Target (DUF2019 domain-containing protein from Methylocystis): MPAKKRSPFAWIIIERFRQSAKVADFGYQQEDHAMQLAGLRAVDRAAKQLDLVCGPDGRLELVPLLDDPDLSVAVFAAGYLVKRMPERALAVLNDIEQRGHVEVRMTAGSILRRYKKGELDM

Starting nanobody (numbered sequentially along the chain): QVQLVESGGGLVQAGGSLRLSCAASRRTSSIYETAWFRQAPGKEREFVAKIYRKSGKATYGDSVKGRFTISRDNAEYLVYLQMDSLKPEDTAVYYCAAVDYNFNLDSPKGYEYWGQGTQVTVSS

A model of the two together, with the target as the first chain:
């Protein structure tokens, strides 16, 4: 399909999402509560900004990040997409749970369990 | 699936001590942090203490700092809450909670696994 004209703000917000996901995962790896929380809040804010400023399908701007080589980025992207496109996002989460470093595997597992329980707040 | 079982609750006089234990029914390396919460009648669950798996770093709620100590035994997958200088206002059901990834700092919402609770009653 031809690419839709992208909002000039989408790529900035997507980059903020990417960097914040890395911060959250590194904070988790280091058991650095403040860093992890700062990253989580920034990830959440970026996802919600896409919903607000990039039209009714704004969250879907995260779809390319499902293929990001940094699994800390892919796992959060999948988490924020799983309610909207469960088939593909669940496949990504299951794959990460099998092959990522310990921390990203735990993140994927927690997202999967919360999604299945109807308790995921993303 | 992880099941948590608390033990060590009971009746104690003010100024006394109790030690609570939390055991996992299944050994798991996935648990990232374990916490204690408590709930007094008519109140919301209150964060008491938590301990991280890798570092053993602990944090405490303001109402228990200096009186309670959370610790763990890595070899036994046990988490303890030592409660000293107990007060009647510490009377509550105490819950052990655990999670692989906490999206919600110190809130009960951040914890996936919960025990059934153990009653602690502090008489004056």
């Amino acid at each position: 399909m031809p690419a839709k004209k992208r909002s000039p703000f989408a790529w900035i917000i997507i980059e903020r999402f990417r960097q914040s996901a890395k911060v959250a995962d590194f904070g988790y790896q280091q058991e650095d509560h403040a860093m992890q929380l700062a990253g989580l809040r920034a990830v959440d804010r970026a996802a919600k900004q896409l919903d607000l400023v990039c039209g009714p399908d704004g969250r879907l701007e995260l779809v390319p990040l499902l293929d990001d080589p940094d699994l800390s980025v892919a796992v959060f992207a999948a988490g924020y997409l799983v309610k909207r496109m469960p088939e593909r996002a669940l496949a990504v989460l299951n794959d990460i749970e099998q092959r990522g470093h310990v921390e990203v595997r735990m993140t994927a597992g927690s997202i999967l369990r919360r999604y299945k329980k109807g308790e995921l707040d993303m | 699936q992880v099941q948590l079982v608390e033990s060590g609750g009971g009746l104690v006089q003010a100024g006394g001590s109790l030690r609570l234990s939390c055991a996992a029914s299944r050994r798991t390396s996935s648990i990232y942090e374990t916490a204690w919460f408590r709930q007094a009648p008519g109140k919301e669950r209150e964060f008491v203490a938590k301990i991280y798996r890798k570092s053993g770093k602990a944090t405490y709620g303001d109402s228990v700092k200096g009186r309670f100590t959370i610790s763990r035994d890595n070899a036994e997958y046990l988490v303890y809450l030592q409660m000293d200088s107990l007060k009647p206002e510490d009377t509550a059901v105490y819950y052990c909670a655990a999670v692989d990834y906490n999206f919600n700092l110190d809130s009960p919402k951040g914890y996936e696994y919960w025990g059934q609770g153990t009653q602690v009653t502090v008489s004056s």

Every structure and binding outcome described here was computed, and none was measured.

## Trial 1

Tyr52Ser, in CDR2, reduced predicted binding relative to the starting design. The tyrosine had packed against target Glu31 and hydrogen-bonded to target His33, whereas the variant could not be placed reliably on the target. Serine retains a hydroxyl but is probably too short to span these residues.

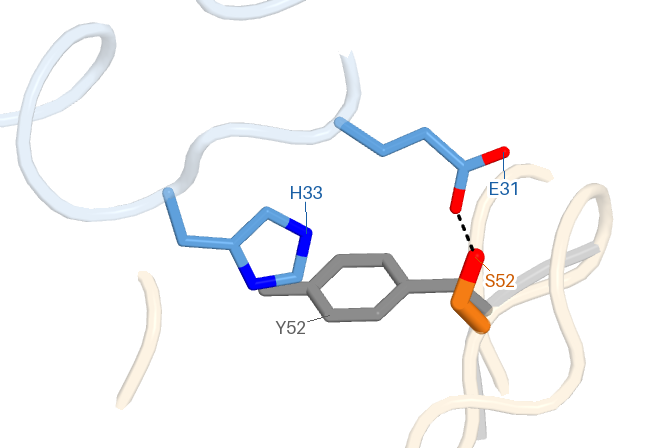
Tyr52Ser beside target Glu31 and His33, with the old side chain in gray, the new one in orange and target residues in blue. Dashes in these pictures mark polar contacts in a single prediction; the description keeps to bonds found in a majority of the models.

## Trial 2

Predicted binding was reduced by Tyr32Glu in CDR1. Tyr32 had rested against target Tyr28 and Glu31 and formed a hydrogen bond to the Tyr28 backbone. No dependable binding mode emerged with glutamate, whose negative charge may have been unwelcome so near target Glu31.

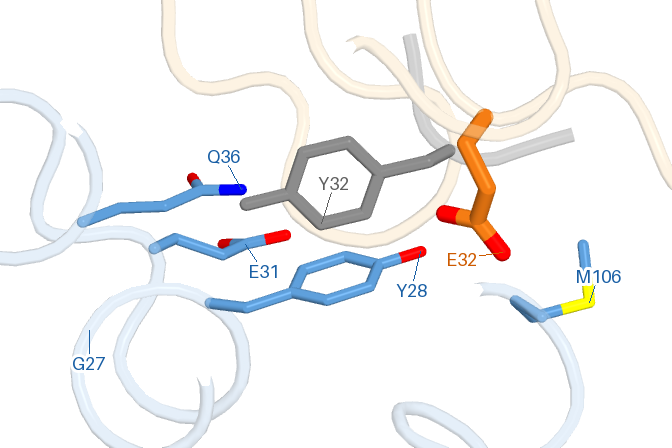
Tyr32Glu with target Tyr28, Glu31, Gln36 and Met106.

## Trial 3

The CDR3 mutation Phe103Thr also reduced predicted binding. The phenyl ring had lain against target Ile111, Arg114 and Met122, and the variant's position on the target was uncertain. A small, polar threonine presumably could not cover the nonpolar surface that these long or branched side chains offer.

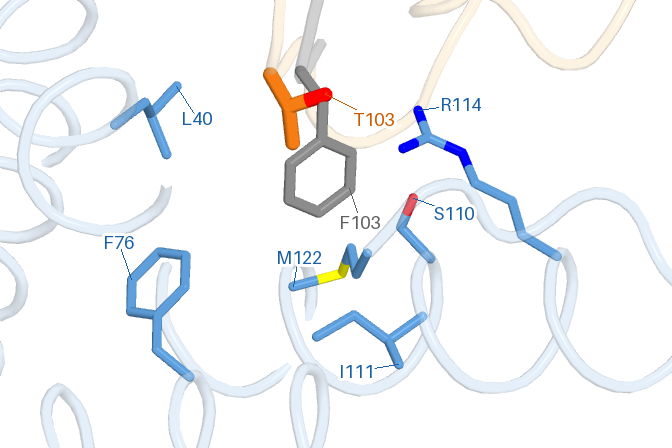
Phe103Thr with target Phe76, Ile111, Arg114 and Met122.

## Trial 4

With Tyr113Ile, at the end of CDR3, predicted binding was reduced. The tyrosine had only grazed target Arg113, and the variant yielded no reliable complex. So marginal a contact does not explain the result, although the tyrosine may have helped to support the loop.

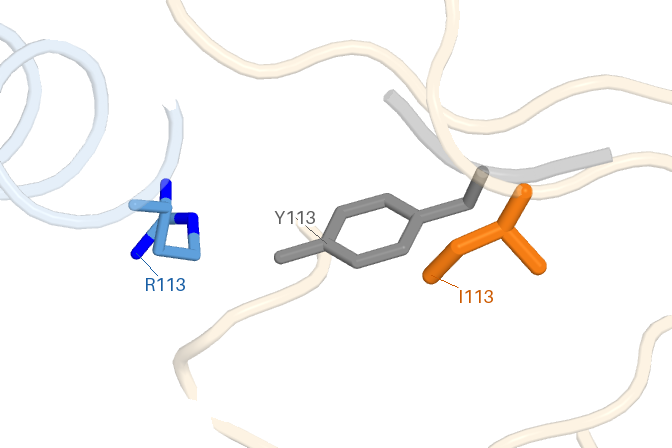
Tyr113Ile beside target Arg113.

## Trial 5

Asn104Tyr, in CDR3, improved predicted binding and was carried into the working design. Asparagine had made only glancing contact with target Arg114. Tyrosine packed against target Asp121 and hydrogen-bonded to its backbone, suggesting that the longer side chain brought the target's C-terminal loop within reach. Elsewhere, binder Phe103 gained packing against target Ser110, and the backbone of binder Lys109 formed a hydrogen bond with target Arg114.

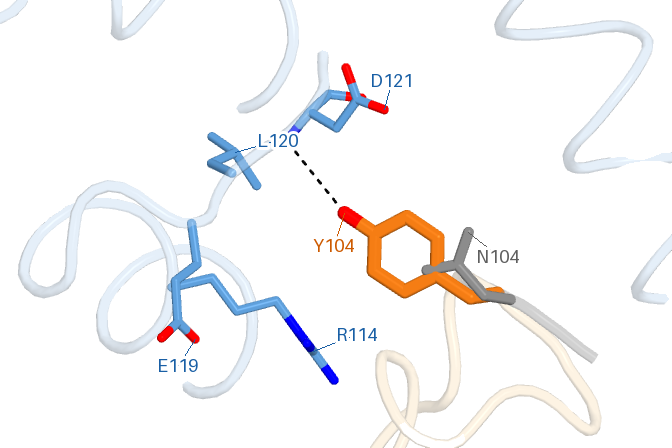
Asn104Tyr with target Arg114, Glu119, Leu120 and Asp121.

## Trial 6

Introducing Asp106Asn into CDR3 greatly reduced predicted binding. The aspartate had been only in fleeting contact with target His33, yet its replacement left no well-defined binding mode. The contacts do not account for so large an effect. Because the two side chains are similar in shape, the negative charge may have mattered, perhaps within the binder itself.

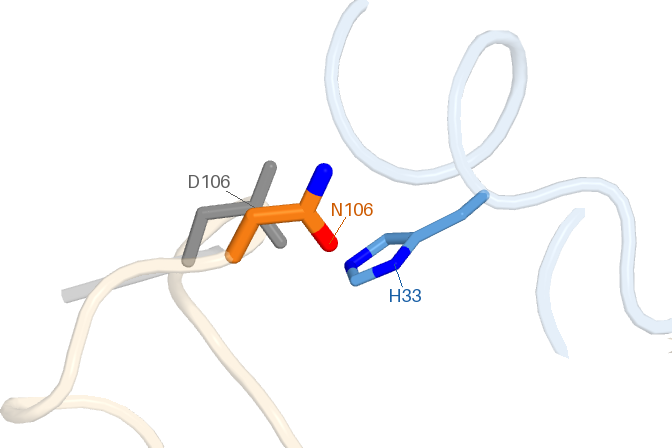
Asp106Asn beside target His33.

## Trial 7

A large reduction in predicted binding followed Lys109Asp in CDR3. In the working design, the lysine formed a salt bridge with target Asp121 while its backbone hydrogen-bonded to target Arg114. The variant could not be positioned with confidence. Reversing the charge probably turned the attraction to Asp121 into repulsion.

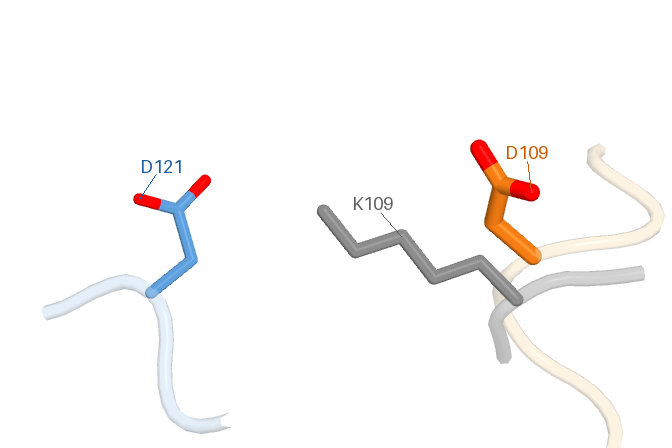
Lys109Asp beside target Asp121.

## Trial 8

Tyr32Ser, in CDR1, improved predicted binding and joined Asn104Tyr in the working design. By this stage, Tyr32 was packing only against target Tyr28, and serine preserved that contact. Binder Tyr113 gained a hydrogen bond to target Arg113, while binder Phe103 lost its packing against target Ser110.

These shifts do not clearly explain the gain. The ring was evidently dispensable here, which suggests that the earlier glutamate was penalized more for its charge than for removing the tyrosine.

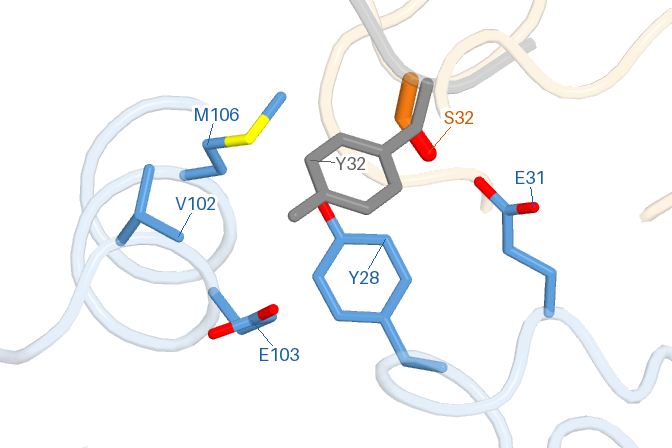
Tyr32Ser with target Tyr28, Glu31, Glu103 and Met106.

## Trial 9

Predicted binding was reduced by the CDR1 mutation Glu33Tyr. The glutamate had no persistent contact with the target, whereas tyrosine hydrogen-bonded to target Gln36. Binder Ser32 also gained a hydrogen bond to target Tyr28, but binder Tyr52 lost its bond to target His33. The new contacts thus brought no net benefit, possibly because the bulky ring disturbed neighboring binder residues.

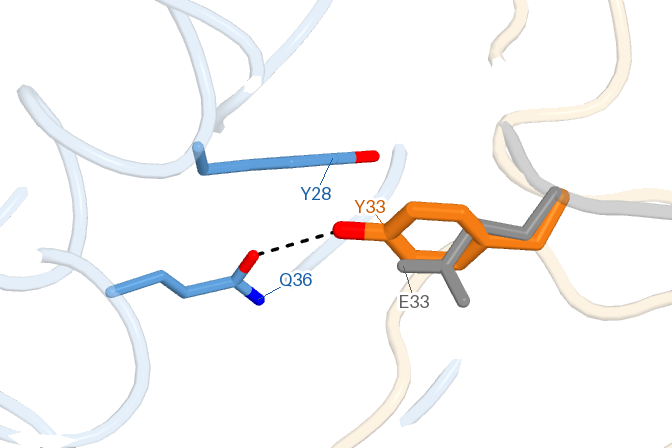
Glu33Tyr with target Tyr28 and Gln36.

## Trial 10

Glu112Trp, in CDR3, sharply reduced predicted binding. Glutamate had formed a salt bridge with target Arg113 and a hydrogen bond with target Ser110, and no trustworthy complex was obtained with tryptophan. The large, neutral indole could not replace the charge pairing and may also have crowded the target helix.

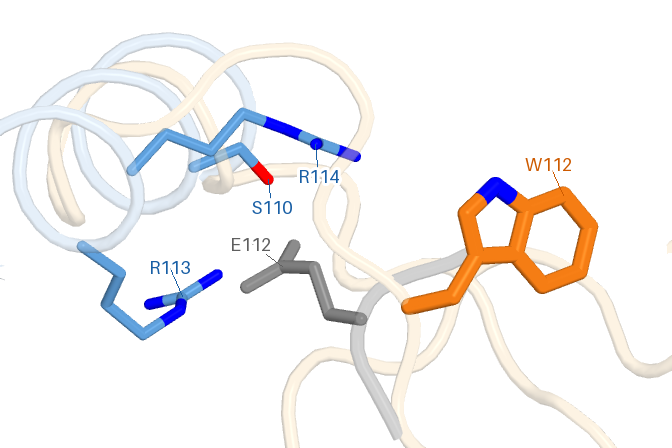
Glu112Trp, overlaid on the earlier design's pose, with target Ser110, Arg113 and Arg114.

## Trial 11

For Gly110Leu, also in CDR3, predicted binding was greatly reduced. The glycine backbone had hydrogen-bonded to target Arg114, while the leucine variant had no clear placement. Glycine allows close approach and unusual backbone angles, and a side chain here may have compromised either.

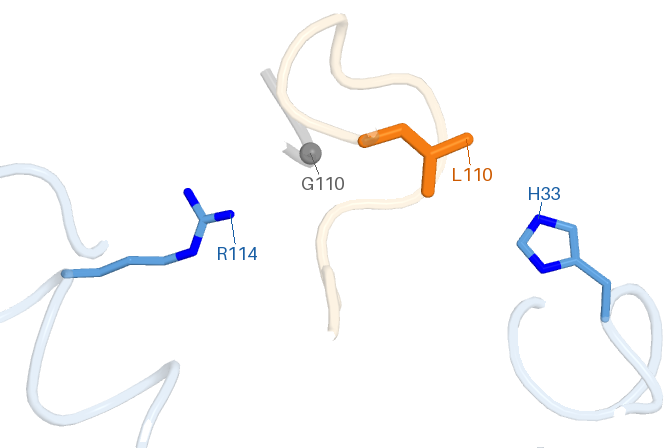
Gly110Leu with target His33 and Arg114.

## Trial 12

Lys54Thr, in CDR2, reduced predicted binding. Lysine had formed a salt bridge with target Glu103, hydrogen-bonded to the backbone of target Gln29 and packed against target Glu31. Threonine kept the main-chain hydrogen bond to Glu31 and added a side-chain one, but lost those other interactions.

Binder Phe103 gained packing against target Phe76, Thr107 and Ser110, while binder Tyr52 lost its bond to target His33 and binder Asp100 its contact with target Met106. Lysine's length and positive charge appeared better suited to this acidic patch.

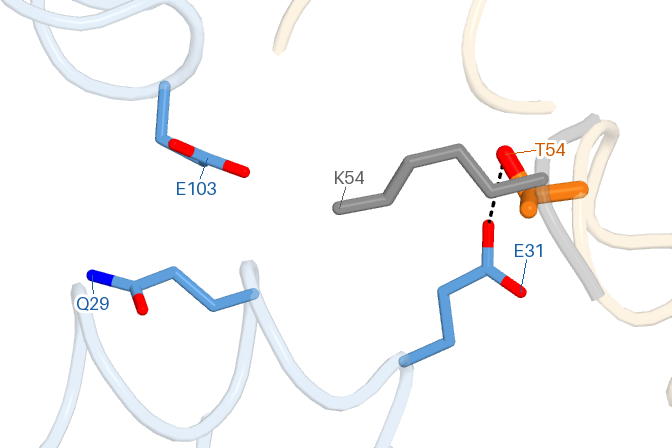
Lys54Thr with target Gln29, Glu31 and Glu103.

## Trial 13

Predicted binding was reduced with Tyr52His in CDR2. Histidine still packed against target Glu31 but lacked tyrosine's hydrogen bond to target His33. Binder Arg53 gained packing against target Met106, which did not compensate. The smaller ring may have filled the site less completely.

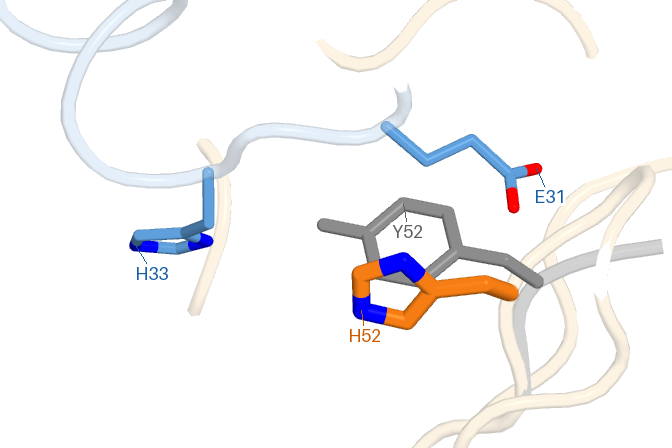
Tyr52His beside target Glu31 and His33.

## Trial 14

Tyr52Gly, at the same CDR2 position, reduced predicted binding by a wide margin. Removing the side chain eliminated the group that had contacted target Glu31 and His33, and the binding mode became uncertain. Glycine probably left a gap and may also have loosened the loop.

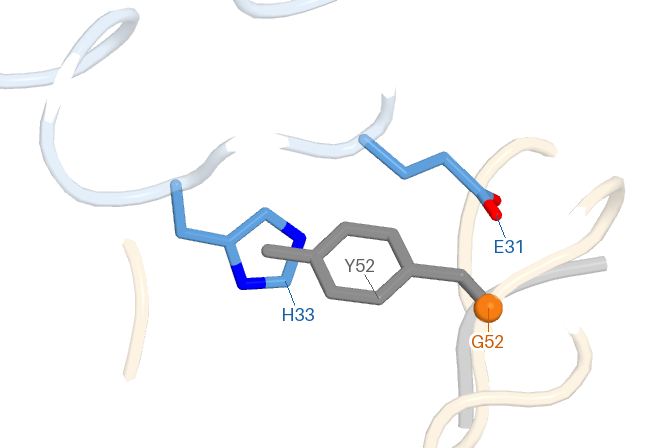
Tyr52Gly beside target Glu31 and His33.

## Trial 15

The CDR2 mutation Tyr52Trp likewise reduced predicted binding. Tryptophan packed against both target Glu31 and His33, but without tyrosine's hydrogen bond to the latter. Since serine, histidine, glycine and tryptophan all fared worse, the site appeared to suit tyrosine's particular size and shape, with extra bulk offering no advantage.

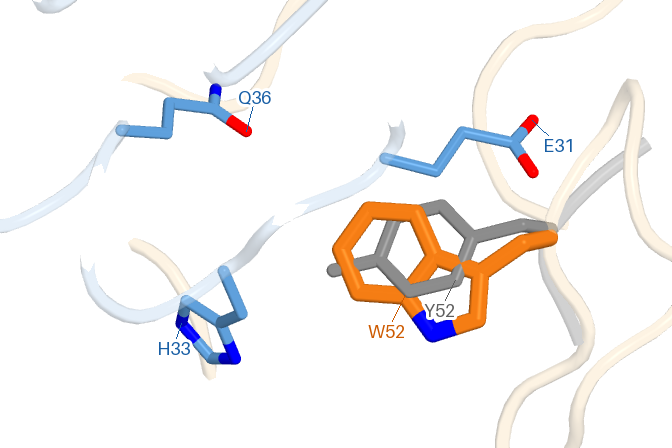
Tyr52Trp with target Glu31, His33 and Gln36.

## Trial 16

Tyr101Thr, in CDR3, left predicted binding essentially unchanged and was not retained. Tyrosine had packed against target Tyr28, Leu40, Phe76 and Thr107. Threonine lost Leu40 and Phe76 but still packed against Tyr28 and Thr107, and it hydrogen-bonded to both, as well as to the backbone of target Met106 and Thr107. The main-chain bond to target Ser110 persisted.

Binder Phe103 also gained packing against target Phe76, Thr107 and Ser110. Together with the new polar contacts, this may have offset the missing ring.

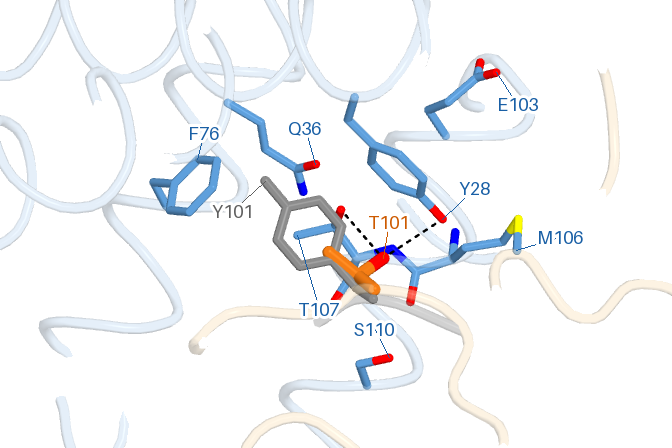
Tyr101Thr with target Tyr28, Phe76, Met106, Thr107 and Ser110.

## Trial 17

Predicted binding was improved by Asp100Glu in CDR3, and the mutation entered the working design. Glutamate preserved the salt bridge with target Arg113 and the main-chain hydrogen bond to target Tyr28, but gave up packing against target Met106. Binder Phe103 gained contact with target Phe76, Thr107 and Ser110, while binder Tyr52 lost its bond to target His33.

The extra methylene may have let the loop settle better while maintaining the charge pair. The added Phe103 packing could not alone explain the gain, since it had also appeared with Lys54Thr and Tyr101Thr.

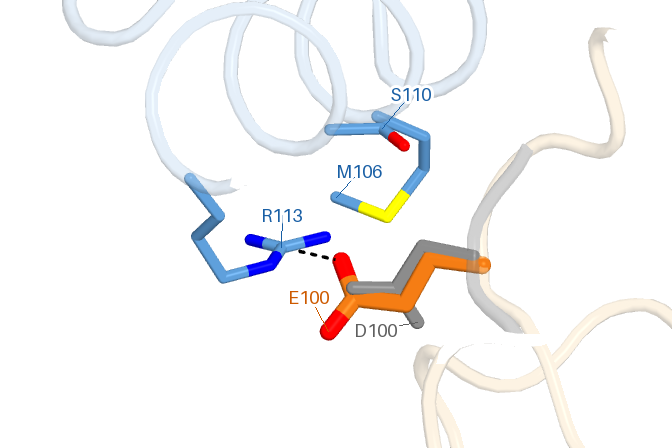
Asp100Glu with target Met106, Ser110 and Arg113.

## Trial 18

Tyr104Ile, in CDR3, reduced predicted binding. Tyrosine had packed against target Arg114 and Asp121 and hydrogen-bonded to the Asp121 backbone, whereas isoleucine made no lasting target contact. New hydrogen bonds, from binder Lys57 to the target Glu31 backbone and from the binder Tyr101 backbone to target Arg114, did not make up the difference. Like the original asparagine, isoleucine probably lacked the necessary reach.

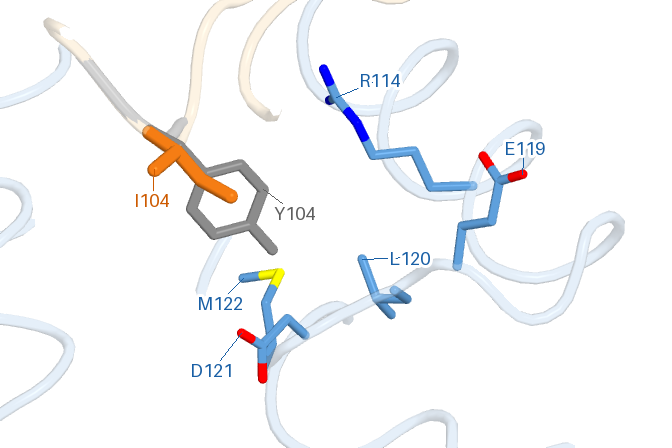
Tyr104Ile with target Arg114, Asp121 and Met122.

## Resulting design

The best design carried Tyr32Ser + Asp100Glu + Asn104Tyr. Its predicted binding was greatly improved over the start, and its interface was modelled with moderate confidence.

Final sequence: QVQLVESGGGLVQAGGSLRLSCAASRRTSSISETAWFRQAPGKEREFVAKIYRKSGKATYGDSVKGRFTISRDNAEYLVYLQMDSLKPEDTAVYYCAAVEYNFYLDSPKGYEYWGQGTQVTVSS

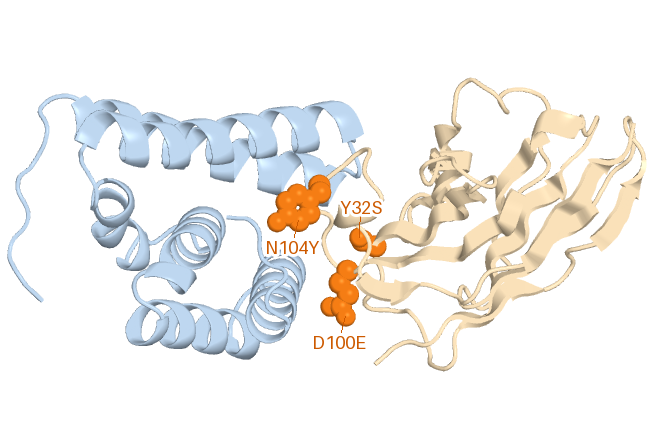
The final complex, with the target in pale blue, the binder in pale orange and side chains that differ from the start as orange spheres.

## What the predictions favor

The predictions favored an interface centered on CDR3, with nonpolar packing flanked by complementary charges. Binder Phe103 supplied a hydrophobic ring against target Phe76, Ile111 and Met122, and binder Leu105, which was never varied, lay against target Leu37 and Leu40. Position 104 suited a tyrosine able to reach target Asp121, while position 101 accepted tyrosine or threonine. Glutamates at binder positions 100 and 112 paired with target Arg113, and lysines at 54 and 109 paired with target Glu103 and Asp121, respectively.

Near target Tyr28, Glu31 and His33, the preferred binder residues were a small, neutral serine at 32 and tyrosine at 52, although the latter's hydrogen bond to His33 was not essential. Binder Glu33, Asp106 and Tyr113 were best left in place despite sparse target contacts. The predictions argued against breaking the charge pairs, placing an acid at binder position 32, shrinking the rings at 52, 103 or 104, and adding bulk at 52 or Gly110.